ADP-ribose pyrophosphatase from Brachybacterium is an enzyme that splits ADP-ribose; the chain used here may be one domain of it. The binder is a minibinder of 65 residues.

Target sequence: MKAMIVRDGAILMNRSRVRGADGREREIFDLPGGGHEFGETQEEALRRECLEEIGARVRVHGAALVYEVRTWAPDRTHLTFQQVNVAFWAELEAGEEPGLGSAPDGAQVGTAWLPIRDLPSYEVHPAGVAAWLLADPGSRPLGIGPFEIPPEL

Starting binder sequence: SLKVQANVGGEEVTLTYPIDDNIPQEEVAFALAEFFQEFREVEDPEEFEAKFREKFDEFVEEMNQ

The two are predicted to dock like this:
Amino acid sequence: MKAMIVRDGAILMNRSRVRGADGREREIFDLPGGGHEFGETQEEALRRECLEEIGARVRVHGAALVYEVRTWAPDRTHLTFQQVNVAFWAELEAGEEPGLGSAPDGAQVGTAWLPIRDLPSYEVHPAGVAAWLLADPGSRPLGIGPFEIPPEL
Amino acid sequence: SLKVQANVGGEEVTLTYPIDDNIPQEEVAFALAEFFQEFREVEDPEEFEAKFREKFDEFVEEMNQ
Repeated sequence: MKAMIVRDGAILMNRSRVRGADGREREIFDLPGGGHEFGETQEEALRRECLEEIGARVRVHGAALVYEVRTWAPDRTHLTFQQVNVAFWAELEAGEEPGLGSAPDGAQVGTAWLPIRDLPSYEVHPAGVAAWLLADPGSRPLGIGPFEIPPEL
Repeated sequence: SLKVQANVGGEEVTLTYPIDDNIPQEEVAFALAEFFQEFREVEDPEEFEAKFREKFDEFVEEMNQ
């Protein structure tokens, strides 16, 4: 479950710091959200993940996008990660301000409002989500993928 | 209408399926997620399209009863 939170032409993203094989640090961006816990509805899961990752309560709206991501083993003999995500339109509840939540994921260092028109300047995982957001709303497919994403270190 | 853009066996595939406006968008999205998961290893674009149509024919039948 992922959240698409758009405000004033900007999309809210998790911001994470990672180190590549060359030892250089870089920032990556992805949609807030995560896995479904046993006994939760999809809305409950997304509200919980947003509290944990961005420290904010959200109101969930309709489905926006279904996308698949994959990570291959270095020798490309098998997938080490595969996930189908359903992203929902959402908005921050009144008075909420995003930041680093109470239980941030791994390399997460914060959040950022990224102007949609500037998304090509950022390393968005997957890049296909950035392209989807840049497309005209009337031409956006409901489903896209699969996309390769780099392994986390 | 439902629109899907996928890469299958290295080829770009655009699929469309007519969906009635009375079917909730979230139900369509979950059916599509199931389809992606079930057919993730299909590398033939023609087989992928055939499975897509079969899946959504069944889905629409179930939703319109």

The site on the target joined two surfaces. One was the loop P141 to P146, with S139 just before it. The other was a group of strands carrying nonpolar V66, V84, V86 and F88 beside polar or charged E68, R70, Q82 and Q83, with A63 and Q42 at the edge. The binder's first strand (L2 to N7) ran along the loop, sharing backbone hydrogen bonds with L142, G143 and G145. Its first helix laid V28, F30, L32, F36 and Q37 over the rest, and R40, in the loop after that helix, reached R70 and Q82.

Nothing was measured in a laboratory: the structures are computed, and each effect was called from how favorably a structure prediction model judged the interface. Each mutant was compared with the template, meaning the best design up to that point.

## Trial 1: K3R and E38K

Two binder replacements reversed or kept charge. K3, on the first strand, lay against P141 and shared backbone hydrogen bonds with L142 and G143; E38, on the first helix, had no lasting contact. The thing to know about this pair is that it was predicted to leave the interaction with the target about as it was, so the template stood. R3 kept K3's contacts and its side chain added hydrogen bonds to the backbone of G138 and R140, while K38 touched nothing steadily. The strand's backbone pairing probably mattered more here than the side chain.

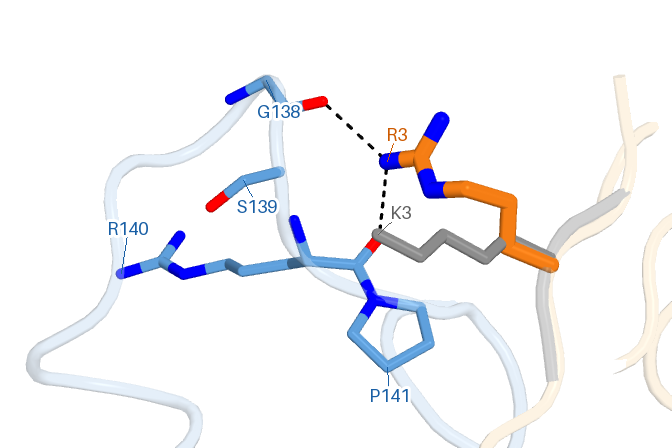
Close-up of K3R on the binder near target residues G138, S139, R140 and P141, with the old side chain gray, the new one orange and the target's residues blue. Here and below, any dashes link polar atoms that lie close in one sampled model; the text counts only contacts that most of the models share.

## Trial 2: A29P and A33M

Both replacements fell on the first helix. A29 lightly brushed A63, V66, V86 and L142; A33 did the same to V66, V84 and V86. With the two changes together, affinity for the target was predicted to drop by a large margin, and the template was kept. Neither new residue was placed reliably, so no contacts can be read. Proline tends to disrupt a helix, which may be part of the reason.

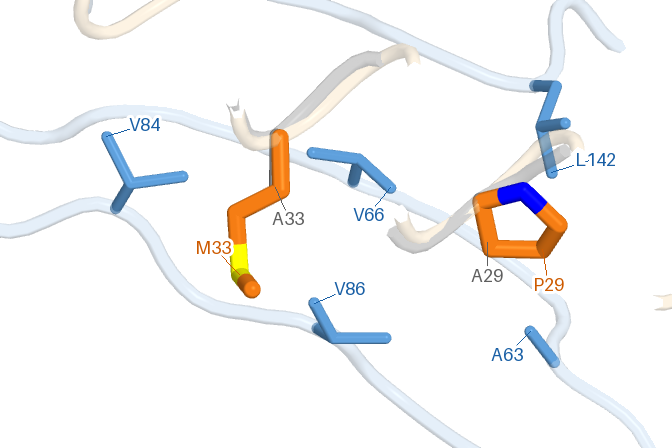
Close-up of A29P and A33M on the binder near target residues A63, V66, V84, V86 and L142.

## Trial 3: F30G and A33I

F30 covered Q42, V86 and F88 from the first helix, and its neighbor A33 only skimmed V66, V84 and V86. In this mutant, recognition of the target was predicted to be far poorer than in the template, which stayed in place. I33 made fuller contact with the same three valines, but G30 touched nothing steadily. Glycine has no side chain to offer Q42, V86 or F88, a likely contributor, though the trial cannot separate the two changes.

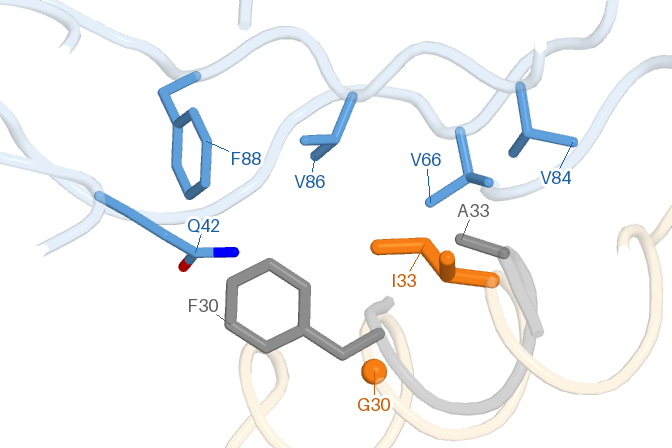
Close-up of F30G and A33I on the binder near target residues Q42, V66, V84, V86 and F88.

## Trial 4: K3Y and R53Q

K3 again gave up its place against P141, this time to an aromatic residue, and R53 on the second helix, which had no steady contact, became glutamine. Following these replacements, the modelled complex showed essentially unchanged binding, and the template remained. Y3 lay against R140 as well as P141 and kept the backbone pairing with L142, but not with G143. Q53 made no lasting contact. The side chain at position 3 seems to have some freedom, perhaps because the backbone does much of the work.

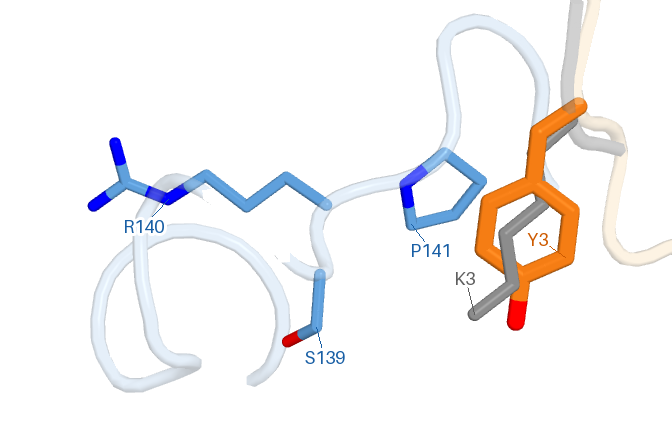
Close-up of K3Y on the binder near target residues S139, R140 and P141.

## Trial 5: L2I, A33G and Q37L

L2 rested on L142, A33 grazed V66, V84 and V86, and Q37 lay against V84. The thing to know about this trio is that it was predicted to weaken the interaction with the target greatly, so the template was retained. I2 and L37 kept their predecessors' contacts, and G33 still grazed V66 and V84. Elsewhere, V4 came away from G143 and V28 from L142. Glycine makes a helix more flexible, which may have contributed, but no single replacement can be blamed.

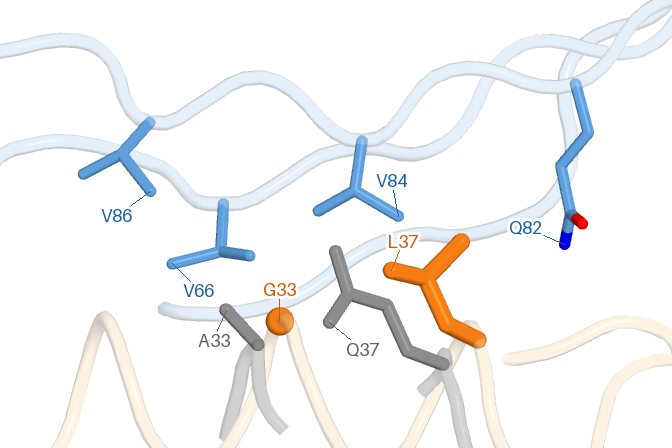
Close-up of A33G and Q37L on the binder near target residues V66, Q82, V84 and V86.

## Trial 6: Q5V and A6R

Both replacements sat on the first strand. Q5 lay against P141 and paired through its backbone with G143 and G145; A6 merely brushed G145. With both in place, affinity for the target was predicted to rise, and this mutant became the template. V5 kept all of Q5's contacts. R6 formed a salt bridge with E68 and settled on G145 and P146, despite sitting near the like charge of R70, and Q25 now touched A63. The new pairing of opposite charges is a plausible source of the gain, though V5 came with it.

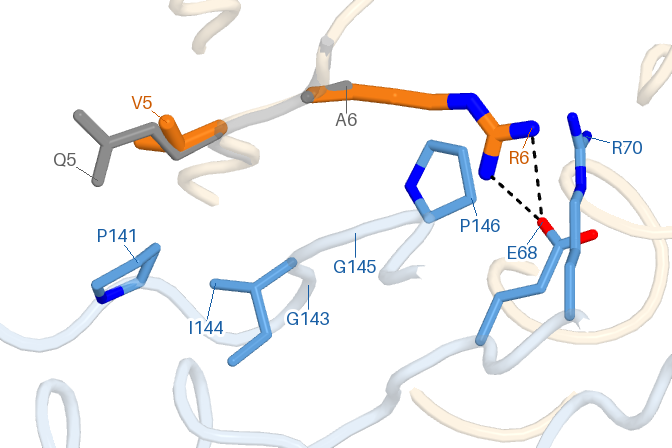
Close-up of Q5V and A6R on the binder near target residues E68, R70, P141, G143, I144, G145 and P146.

## Trial 7: K3G, V4R and F30Y

In the new template, K3 also hydrogen-bonded through its side chain to the backbone of S139. V4 rested on G143, and F30 still covered Q42, V86 and F88. In this mutant, recognition of the target was predicted to be far poorer than in the template, which was kept. None of the three new residues had a trustworthy position, so contacts cannot explain the fall. Swapping nonpolar V4 for a large charged residue may have been part of it.

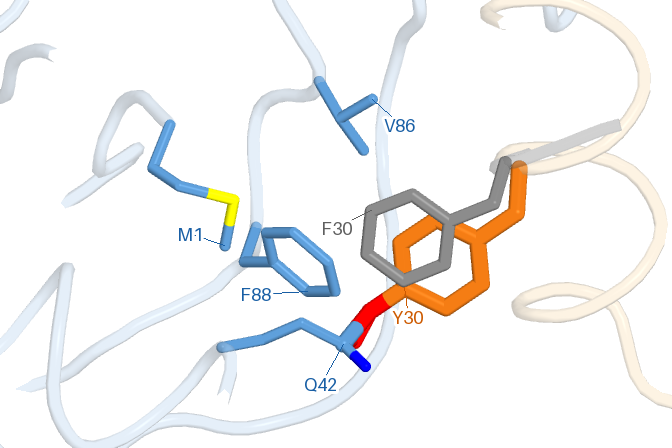
Close-up of F30Y on the binder near target residues M1, Q42, V86 and F88.

## Trial 8: V4E and V5Y

These neighbors on the first strand touched G143 (V4) and P141 (V5), with V5 also pairing through its backbone with G143 and G145. Following the two replacements, the modelled complex showed impaired binding, and the template held. E4 stayed against G143. Y5 stayed on P141 but lost the backbone bond with G145, while A29 gained contact with L142. That lost bond may have outweighed the gain.

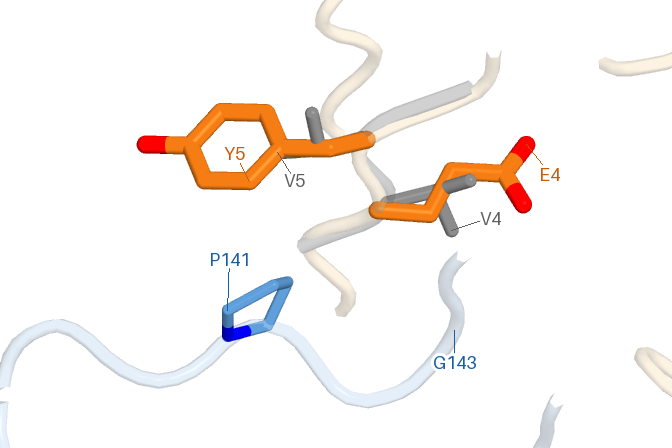
Close-up of V4E and V5Y on the binder near target residues P141 and G143.

## Trial 9: V4K and E26Y

V4 lay on G143, and E26, near the start of the first helix, just reached A63 and F88. The thing to know about this pair is that it was predicted to weaken the interaction with the target severely; the template stayed. Yet K4 still lay on G143, and Y26 made good contact with Q42 and F88. The contacts do not explain so large a loss.

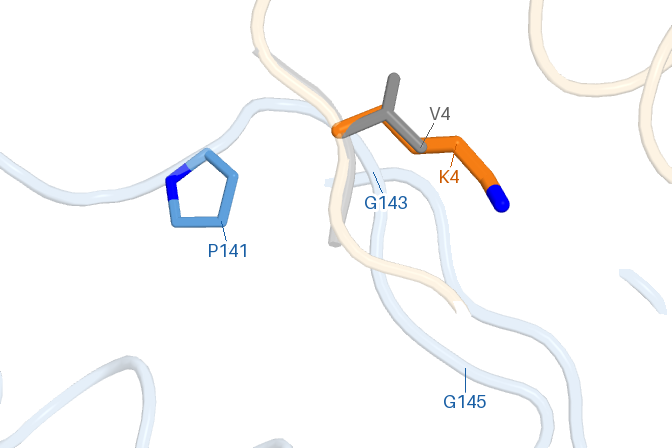
Close-up of V4K on the binder near target residues P141, G143 and G145.

## Trial 10: K3L and Q37I

Two polar residues became nonpolar: K3, with its S139 bond, P141 contact and backbone pairing, and Q37, which lay on V84. With these replacements, affinity was predicted to stay about where it was, so the template did not change. L3 lost the bond to S139 but kept the rest, and I37 still covered V84. A nonpolar side chain is a natural neighbor for valine, which may be why position 37 accepted one.

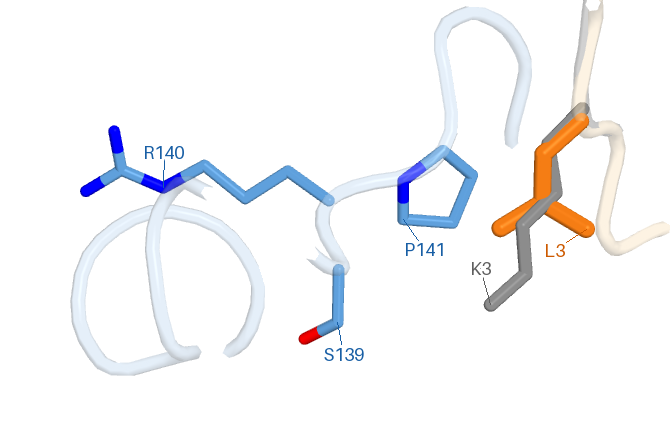
Close-up of K3L on the binder near target residues S139, R140 and P141.

## Trial 11: E26D, F30N and K55F

E26 skimmed A63 and F88, F30 covered Q42, V86 and F88, and K55 on the second helix had no steady contact. In this mutant, recognition of the target was predicted to improve on the template, and all three replacements were carried forward. D26 hydrogen-bonded through its side chain to the backbone of A63, N30 hydrogen-bonded to Q42, and F55 still touched nothing steadily. Polar N30 probably suits polar Q42, but the gain cannot be divided among the three.

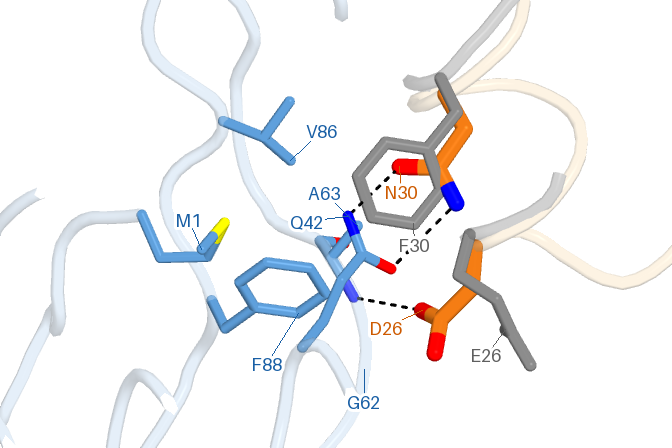
Close-up of E26D and F30N on the binder near target residues M1, Q42, G62, A63, V86 and F88.

## Trial 12: L2Q, L32Y and R40K

L2 rested on L142 and L32 on V66 and L142. R40 had a salt bridge with E68, a hydrogen bond to Q82 and a backbone bond to R70. Following these replacements, the modelled complex showed badly impaired binding, and the template was kept. Q2 held L142, but Y32 lost V66, and K40 lost both E68 and the Q82 bond. K3, Q25 and V28 also lost contacts with S139, A63 and L142 respectively. A bulkier, more polar tyrosine may fit poorly where leucine met two nonpolar residues.

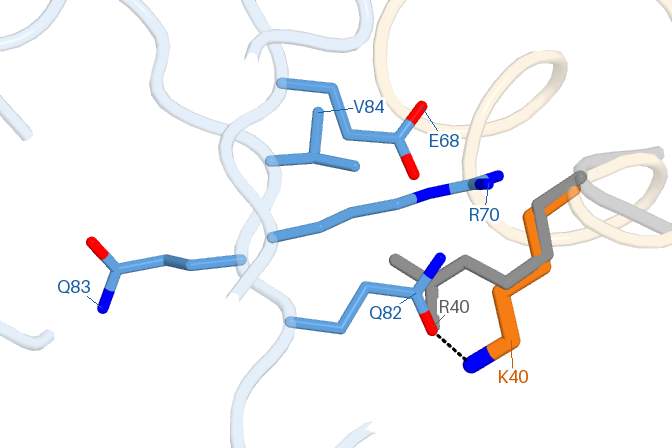
Close-up of R40K on the binder near target residues E68, R70, Q82, Q83 and V84.

## Trial 13: R6Y, N30L and L32W

R6 held its salt bridge with E68 and touched P146, N30 bonded to Q42, and L32 covered V66 and L142. The thing to know about this trio is that it was predicted to weaken the interaction with the target greatly, leaving the template in place. Y6 hydrogen-bonded to E68 and spread over I144, G145 and P146. L30 merely lay on Q42, and W32 traded L142 for G143. F36 shifted from V66 and G143 to E68, and Q25 left A63. Uncharged tyrosine cannot replace arginine's charge pairing, one possible reason.

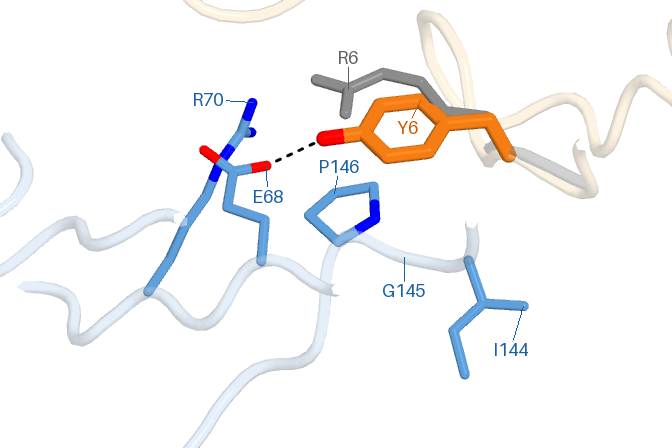
Close-up of R6Y on the binder near target residues E68, R70, I144, G145 and P146.

## Trial 14: K3P, V5S and N30L

Two replacements altered the strand, where K3 and V5 both lay on P141 and paired with the loop; the third removed N30's bond to Q42. With all three, affinity was predicted to fall steeply, and the template stood. P3 lost the pairing with G143, S5 lost that with G145, and L30 only lay on Q42. V4, Q25 and V28 also lost their contacts. Proline lacks the backbone hydrogen needed to donate a bond, which may have hurt the strand.

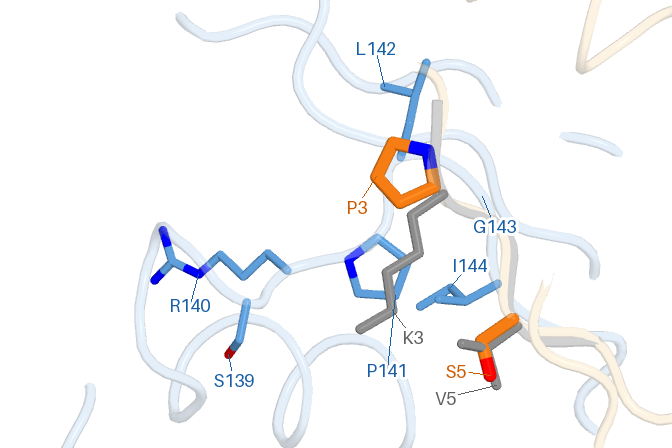
Close-up of K3P and V5S on the binder near target residues S139, R140, P141, L142, G143 and I144.

## Trial 15: Q25K and R40Q

Q25 touched A63, and R40 held E68, Q82 and R70 as before. In this mutant, recognition of the target was predicted to be about equal to that of the template, which remained. K25 only skimmed A63 and L142. Q40 lost the salt bridge but kept the Q82 hydrogen bond and the backbone bond to R70. Glutamine's polar side chain probably served Q82 well enough.

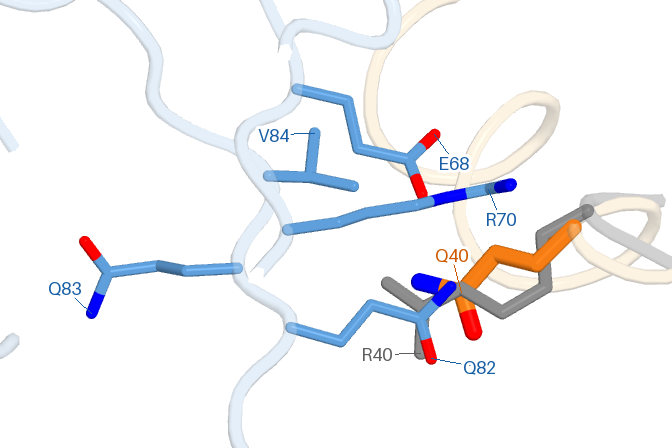
Close-up of R40Q on the binder near target residues E68, R70, Q82, Q83 and V84.

## Trial 16: A29G and R40Q

A29 brushed A63, V66, V86 and L142, and R40 had its usual bonds. Following the two replacements, the modelled complex showed impaired binding, so the template was kept. G29 brushed the same residues. Q40 kept Q82 but lost E68 and the backbone bond to R70. D26 lost its bond to A63 and V28 its contact with L142, while R6 and F36 moved onto E68 and Q25 onto G62. Glycine may have loosened the helix, though the pair was not separated.

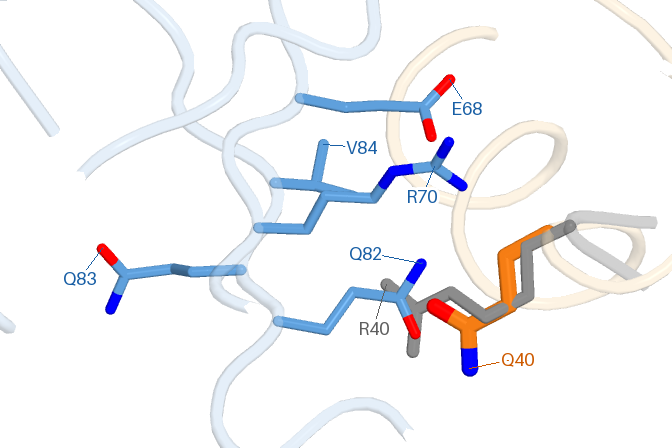
Close-up of R40Q, made alongside A29G, on the binder near target residues E68, R70, Q82, Q83 and V84.

## Trial 17: V4T, Q25L and D26L

V4 lay on G143, Q25 touched A63, and D26 bonded to the backbone of A63. The thing to know about this trio is that it was predicted to weaken the interaction with the target, and the template held. T4 stayed on G143 and added a side-chain bond to its backbone. L25 moved to L142 and L26 to F88, while K3 lost S139 and V28 lost L142. Leucine cannot make the hydrogen bond that D26 made, a likely part of the loss.

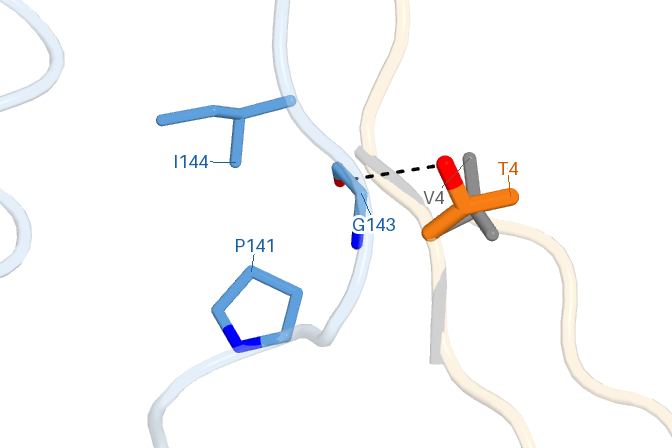
Close-up of V4T on the binder near target residues P141, G143 and I144.

## The overall best

The best design was the mutant from trial 11, carrying Q5V, A6R, E26D, F30N and K55F. It was predicted to bind far better than the starting design, with a confidently modelled interface.

Final binder sequence: SLKVVRNVGGEEVTLTYPIDDNIPQDEVANALAEFFQEFREVEDPEEFEAKFREFFDEFVEEMNQ

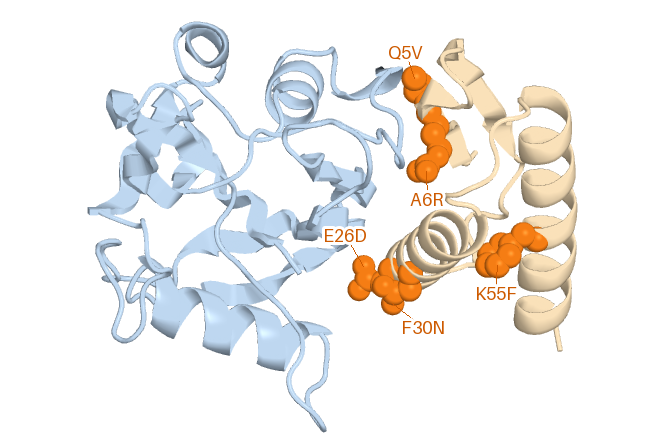
The whole final complex, with the target pale blue, the binder pale orange, and the side chains that differ from the start shown as orange spheres.

## What this target wants from a binder

The predictions favor a strand that pairs with the target's L142, G143 and G145 through its backbone. Position 3 accepted arginine, tyrosine or leucine, but proline and glycine appeared only in mutants that fell sharply. Valine is the safest choice at 4, since arginine, glutamate, lysine and threonine all came in losing groups. Valine also suits 5; tyrosine and serine there each lost the pairing with G145. Arginine at 6 suits E68, though its gain arrived together with V5.

On the helix, the predictions favor small alanines at 29 and 33 and leucine at 32, facing V66 and L142. Larger aromatics at 32 came only with large losses. Aspartate at 26 and asparagine at 30 offer hydrogen bonds to A63 and Q42, while leucine at either place accompanied losses. Positions 25 and 37 have some latitude: lysine and isoleucine, respectively, were tolerated. At 40, arginine or glutamine can serve Q82, but glutamine held level in only one of its two pairings.

Best avoided are breaks in the strand's pairing, charge at position 4, and bulk at 32 or 33. Most of these replacements were tested in groups, so each is a lead to test singly, not a settled rule.